A lysine on a strand of the target, the Ribonuclease P protein component, touches both chains of the starting antibody Fv. The structures here are modeled, and every effect on binding is an estimate untested by experiment.

Target: MPAAPRAARACRPDSTVDGARFERRARLVRKAEFQTVFDRAEKSADRYFTVLACSNSLEHARLGLAISKRNAKLAVLRNSIKRIIRESFRHQLATLGGVDFVVMARPGLSGVEHRLLFESLNRHWARLAKRCVRC

Starting Fv: VH: EVQLVESGGGLVQPGGSLRLSCAASGYSLYFQNVHWVRQAPGKGLEWVGMIDPRRGTTRFNPNFKDRFTISADTSKNTAYLQMNSLRAEDTAVYYCATEDWLWPEEIYWGQGTLVTVSS VL: DIQMTQSPSSLSASVGDRVTITCKSSQSIDDSDGFDVNYAWYQQKPGKAPKLLIYWIDILESGVPSRFSGSGSGTDFTLTISSLQPEDFATYYCQQTDDYKMTFGQGTKVEIK

This is the structural model for those sequences.
């Protein structure tokens, strides 16, 4: 039931999530972009995730994923975690502003209820977006 | 091999000053939160404060803020605790501990250095 | 200004006993606005530096025996040793990190009966 409006230059008053608009420009892909975040970032961490955030010069947020084999040995687990992170980010994208995020998974996520992972990520987005408005 | 070594402890008179060193080898303090934690004889662990050498930012237990300062010299891979206006109550083993800023479970402790404040 | 209250302050136990140590924080982990909020348990033997056993409430540090476990939520946290061994006689500390500040409980001394 994807009733999201098409991505456009215009503002969206009721903030529906547009999954089709979570595209290349909302992803961090280059090593230099990750390194900038690692060098300058604010950090928010709990038992599930470490999330780094750094203001960018864009008008929209970007997401990078650093899900190591050390912390999630099985590829199916890493892919599941990545999907949860992307889904959570996509739902918040309209409210995050010009901030680059990098998400790292902590060990021990196998078997954790997905609701807890979403709740954790939502707290991280909110904390870091607020903190980076001042940076 | 990873090592963290405190030094500079010893006997000092009340009102005196002492500087403790926390030297790391085998890893860089640049990406570490460096904590000082003390333990008086027969007592528990008490956090003194910390420095983030990357930013130079410090946090202190309020009981020590006006008498103690924490600094770091990343070119020497060493952090420092400057203690002034020492009192008998400051007699303790002083530990440094380095906590990776990204992975806080990667924490290394020194063996401690004894400070004795006595007339 | 977080305070952590550990219970009991000491206990006597025999090898093979199940031991439970509790820690109560003055601030719920769910209500923290700080960064790097973490709950940990440390073991310390006389003349030695503290040794990390458990971090993030219930994650066992590498090399720590599986008889150690942690649990808790909100303000109440527990360290359990399922079958006490001779090498487990030590003092145990709960520790919370919030906004880079460490707070320790007062310690629980575990002695041989």
């Amino acid at each position: 039931m994807p009733a999201a409006p098409r991505a456009a230059r215009a503002c969206r008053p009721d903030s529906t999530v547009d999954g089709a608009r979570f595209e290349r420009r909302a992803r961090l892909v280059r090593k230099a972009e990750f390194q900038t975040v690692f060098d300058r970032a604010e950090k928010s961490a709990d038992r599930y995730f470490t999330v780094l955030a750094c203001s960018n010069s864009l008008e929209h947020a970007r997401l990078g994923l650093a899900i190591s084999k050390r912390n999630a040995k099985l590829a199916v687990l890493r892919n599941s975690i990545k999907r949860i992170i992307r889904e959570s980010f996509r739902h918040q994208l309209a409210t995050l502003g010009g901030v680059d995020f990098v998400v790292m998974a902590r060990p021990g996520l196998s078997g954790v209820e997905h609701r807890l992972l979403f709740e954790s990520l939502n707290r991280h987005w909110a904390r870091l977006a607020k903190r980076c408005v001042r940076c | 091999e990873v090592q963290l070594v405190e030094s500079g402890g010893g006997l000092v008179q009340p009102g005196g000053s002492l500087r403790l060193s926390c030297a790391a080898s085998g890893y860089s303090l640049y990406f570490q939160n460096v904590h000082w934690v003390r333990q008086a004889p027969g007592k528990g662990l008490e956090w003194v404060g910390m420095i983030d050498p990357r930013r130079g930012t410090t946090r202190f237990n309020p009981n020590f803020k006006d008498r103690f300062t924490i600094s770091a010299d990343t070119s020497k891979n060493t952090a420092y605790l400057q203690m002034n206006s020492l009192r008998a109550e400051d007699t303790a083993v002083y530990y440094c501990a380095t906590e990776d800023w990204l992975w806080p479970e990667e924490i290394y402790w020194g063996q401690g250095t004894l400070v004795t404040v006595s007339s | 200004d977080i305070q952590m209250t550990q219970s009991p302050s000491s206990l006597s136990a025999s090898v093979g006993d199940r031991v439970t140590i509790t820690c109560k924080s003055s601030q719920s982990i769910d209500d923290s606005d700080g960064f790097d909020v973490n709950y940990a348990w440390y073991q310390q033997k006389p003349g030695k530096a503290p040794k990390l056993l458990i971090y993030w409430i219930d994650i066992l540090e590498s090399g720590v025996p599986s008889r150690f476990s942690g649990s808790g939520s909100g303000t109440d946290f527990t360290l359990t040793i399922s079958s006490l061994q001779p090498e487990d006689f030590a003092t145990y500390y709960c520790q919370q990190t919030d906004d880079y500040k460490m707070t320790f409980g007062q310690g629980t001394k575990v002695e041989i009966k």

Numbering runs sequentially along each chain. That lysine, target K43, lies beside hydrophobic L52 and M104, with arginines such as R47, R106 and R127 nearby. Each variant is compared with the baseline, the best design so far.

The heavy W101R variant is a weaker predicted binder than the baseline. The CDR-H3 tryptophan rests against target K43 and L52, and its backbone hydrogen-bonds to K43. Arginine yields no reliable pose, plausibly because it replaces a broad ring with a positive charge beside a lysine.

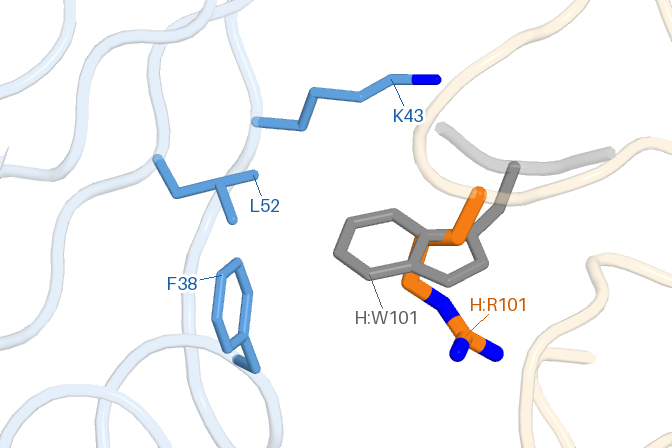
Heavy W101R near target F38, K43 and L52, with the old side chain gray, the new one orange and target residues blue. The close-ups each come from a single predicted structure, whose polar contacts are dashed; only those that persist from model to model count as bonds in the text.

Heavy L102Q makes predicted binding weaker. This CDR-H3 leucine nestles against target L52 and M104, whereas the glutamine variant cannot be placed with confidence. A polar amide probably suits that greasy patch poorly.

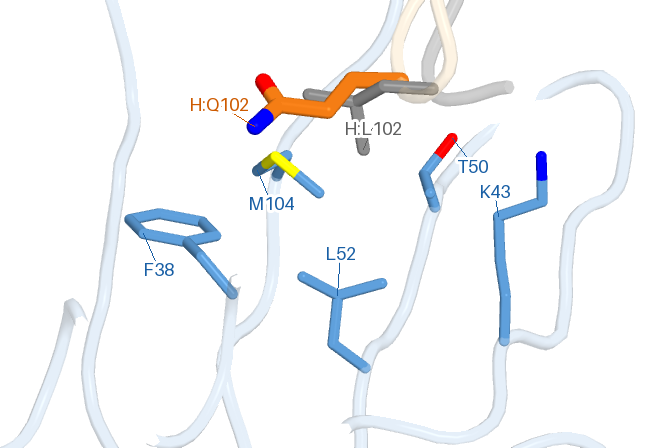
Heavy L102Q with target F38, K43, T50, L52 and M104.

With heavy R55Y, modeled association is strongly disfavored relative to the baseline. The CDR-H2 arginine forms a salt bridge with target E42 and a hydrogen bond to the R40 backbone. Tyrosine cannot supply the charge, which may explain why no dependable pose emerges.

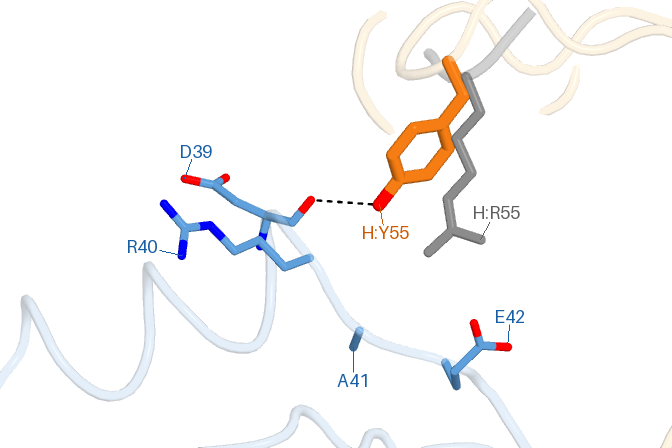
Heavy R55Y beside target D39, R40, A41 and E42.

Predicted affinity for the heavy R54N variant goes down. This neighboring arginine hydrogen-bonds to the backbone of target D39. Asparagine may be too short to do so, though its pose is too uncertain to tell.

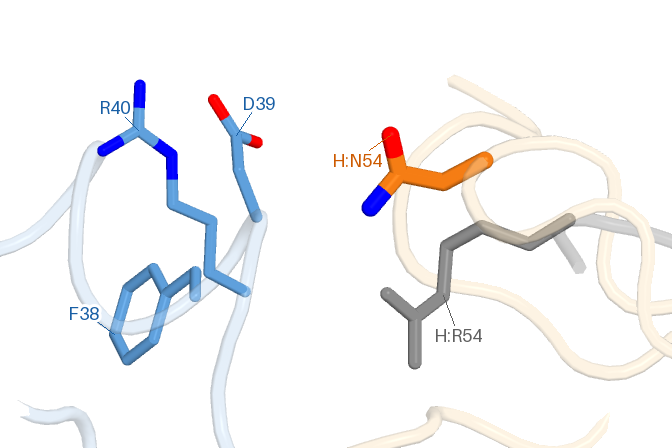
Heavy R54N near target F38, D39 and R40.

For light D33K, the computed strength of binding grows, and this variant becomes the baseline. The CDR-L1 aspartate has no consistent target contact, the lysine only grazes target R127, and heavy R55 loses its bond to the target R40 backbone. These contacts do not explain the gain.

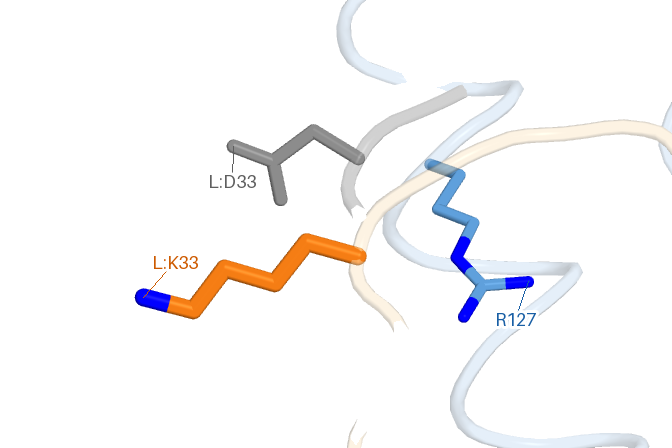
Light D33K alongside target R127.

For the light G34Y variant, modeled binding deteriorates. The glycine backbone hydrogen-bonds to target R127, but tyrosine makes no lasting contact. Light S32 also loses R127, and heavy R54 and W103 lose their contacts with target A41 and R106, respectively. The loop may need glycine's flexibility here.

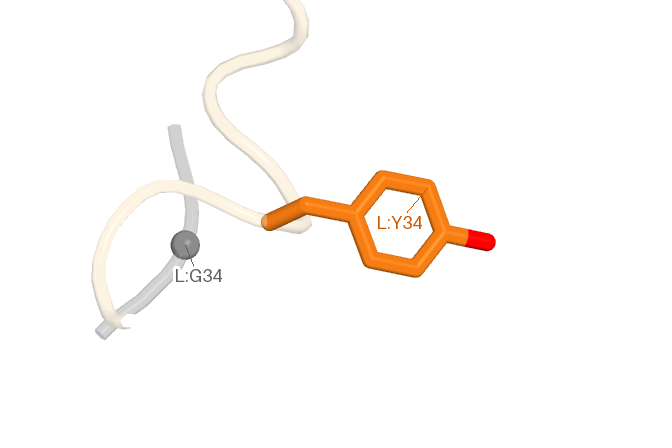
Light G34Y, with no target residue close enough to draw.

The light D36E variant is expected to bind more weakly than the baseline. Glutamate keeps the salt bridge to target K43 but gives up aspartate's packing against it and the backbone hydrogen bond to target A45. Heavy-chain contacts gained with target F38 and M104 apparently do not compensate. The longer side chain may hold CDR-L1 off the strand.

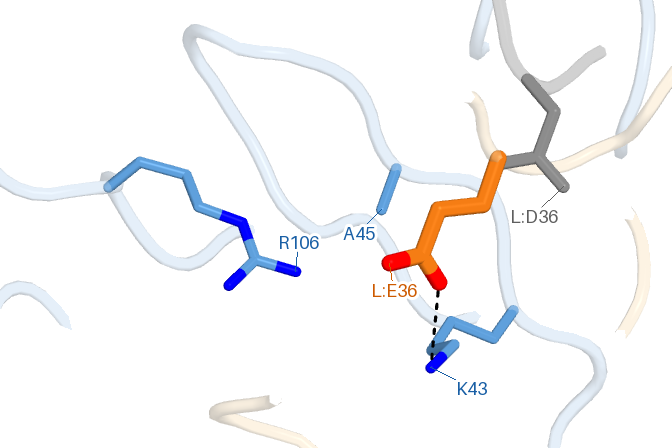
Light D36E with target K43, A45 and R106.

Heavy L102F makes predicted binding stronger and is carried forward. Phenylalanine keeps leucine's contacts with target L52 and M104, reaches F38, and adds a backbone hydrogen bond to T50. The larger hydrophobic group probably fills the patch better. The pose also shifts: heavy F31 meets target F38, light F35 trades target R131 for R123, and light S32 and G34 release target R127.

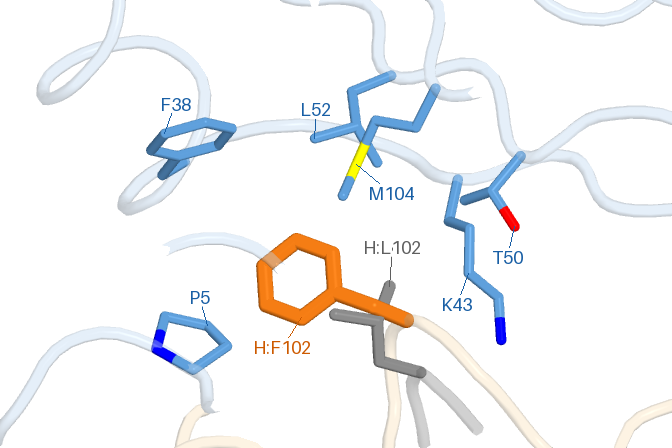
Heavy L102F among target P5, F38, K43, T50, L52 and M104.

For the binder carrying light D36N, modeled association is strongly favored, making it the new baseline. In the shifted pose, aspartate hydrogen-bonds to the target A45 backbone and pairs with target R127. Asparagine gives up that salt bridge but keeps the A45 bonds, hydrogen-bonds to target S44, and lies against S44 and R127. Light D30 and S32 also engage target R123. A short amide that both donates and accepts hydrogen bonds seems to fit better than a charge.

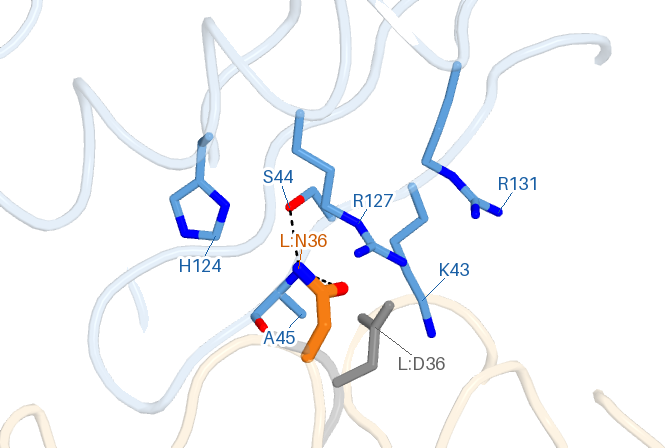
Light D36N amid target K43, S44, A45, H124, R127 and R131.

Predicted affinity for heavy F31Y stays about the same, so the baseline stands. In CDR-H1, tyrosine preserves the ring's contact with target F38 and adds hydrogen bonds to Q35 and D39, while light K33 leaves target R47. The new bonds may merely replace bonds to water.

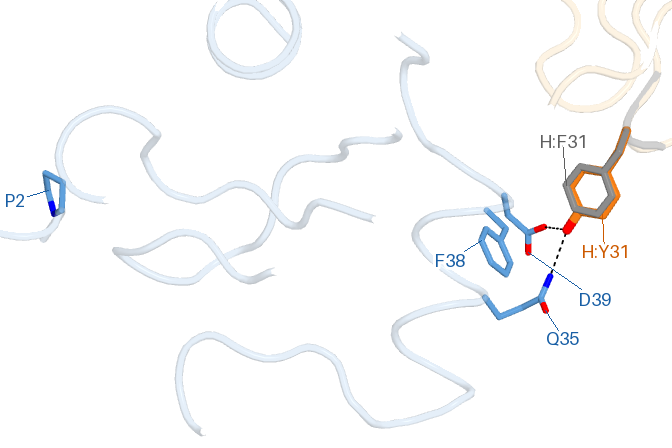
Heavy F31Y near target P2, Q35, F38 and D39.

For light F35I, the computed strength of binding shrinks sharply. Phenylalanine lies across target R123, H124 and R127, whereas isoleucine sits against target S44 instead, and light S32 loses its bond to R123. A branched side chain probably cannot cover this helix as a flat ring does.

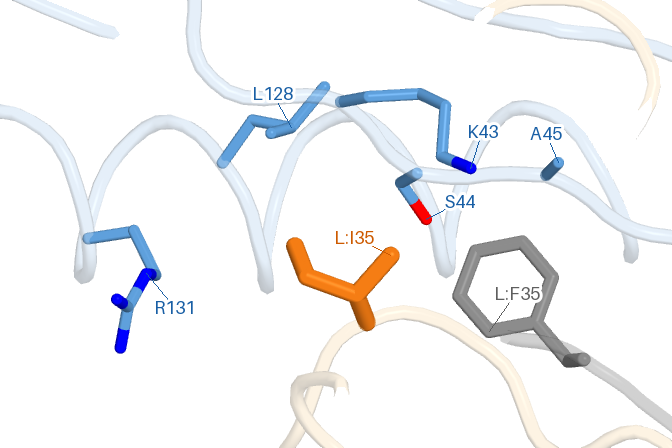
Light F35I, with the old binder laid onto the new pose, near target K43, S44, A45, L128 and R131.

For the light F35M variant, predicted binding deteriorates. Methionine abandons the ring's helix contacts for target Y48, and light D30 and S32 both lose target R123. Together with isoleucine, this suggests that hydrophobicity alone is not enough here.

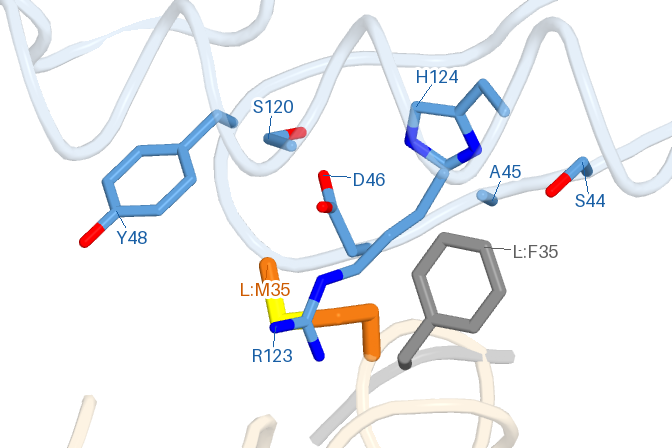
Light F35M with target S44, A45, D46, Y48, S120, R123 and H124.

The heavy D100A variant is about equal to the baseline in predicted binding and is not kept. Neither side chain makes a persistent target contact, so this CDR-H3 charge appears to contribute little.

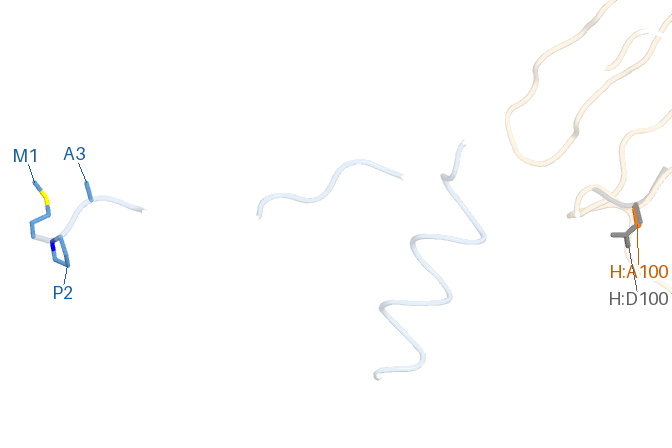
Heavy D100A near target M1, P2 and A3.

Light N36R makes predicted binding much weaker. Arginine still touches target R127, but forfeits asparagine's hydrogen bonds to S44 and A45 and brings positive charge close to R127 and R131. Light D30 and S32 lose target R123, while heavy Y30 and F31 pick up the target's N-terminal segment. Repulsion and excess length are the likely causes.

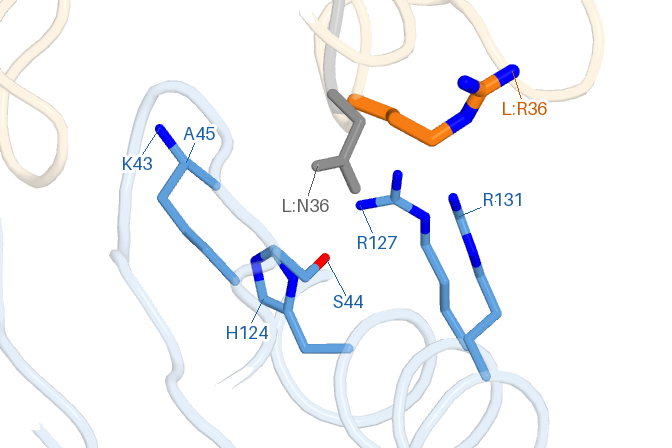
Light N36R amid target K43, S44, A45, H124, R127 and R131.

The best design overall carries light D33K + heavy L102F + light D36N. It has a confidently modeled interface and is predicted to bind far better than the start.

Final Fv: VH: EVQLVESGGGLVQPGGSLRLSCAASGYSLYFQNVHWVRQAPGKGLEWVGMIDPRRGTTRFNPNFKDRFTISADTSKNTAYLQMNSLRAEDTAVYYCATEDWFWPEEIYWGQGTLVTVSS VL: DIQMTQSPSSLSASVGDRVTITCKSSQSIDDSKGFNVNYAWYQQKPGKAPKLLIYWIDILESGVPSRFSGSGSGTDFTLTISSLQPEDFATYYCQQTDDYKMTFGQGTKVEIK

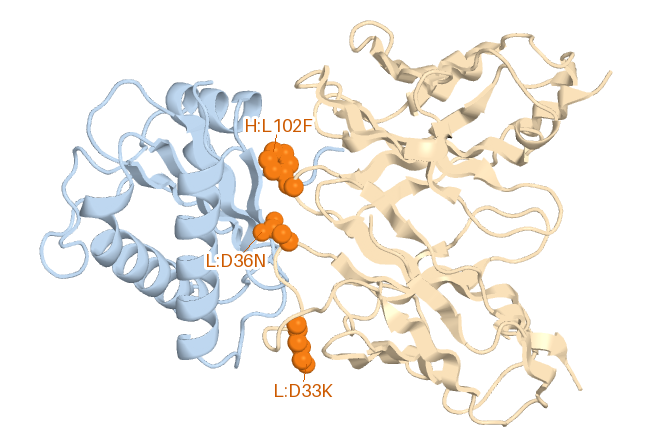
The final complex, with the target pale blue, the binder pale orange and the changed side chains as orange spheres.

Against this target, the predictions favor aromatic side chains at three places: tryptophan at heavy 101 against target K43 and L52, phenylalanine at heavy 102 on target F38, L52 and M104, and phenylalanine at light 35 across target R123, H124 and R127. They favor arginines at heavy 54 and 55 for the target's D39 backbone and E42, glycine at light 34, and a short, neutral amide at light 36 for target S44 and A45. Lysine at light 33 is preferred for unclear reasons, while heavy 31 and 100 tolerate the changes tried.

The models argue against arginine at heavy 101, a polar side chain at heavy 102, replacing the CDR-H2 arginines, bulk at light 34, aliphatic side chains at light 35, and long charged ones at light 36, especially a positive one facing the target's arginines.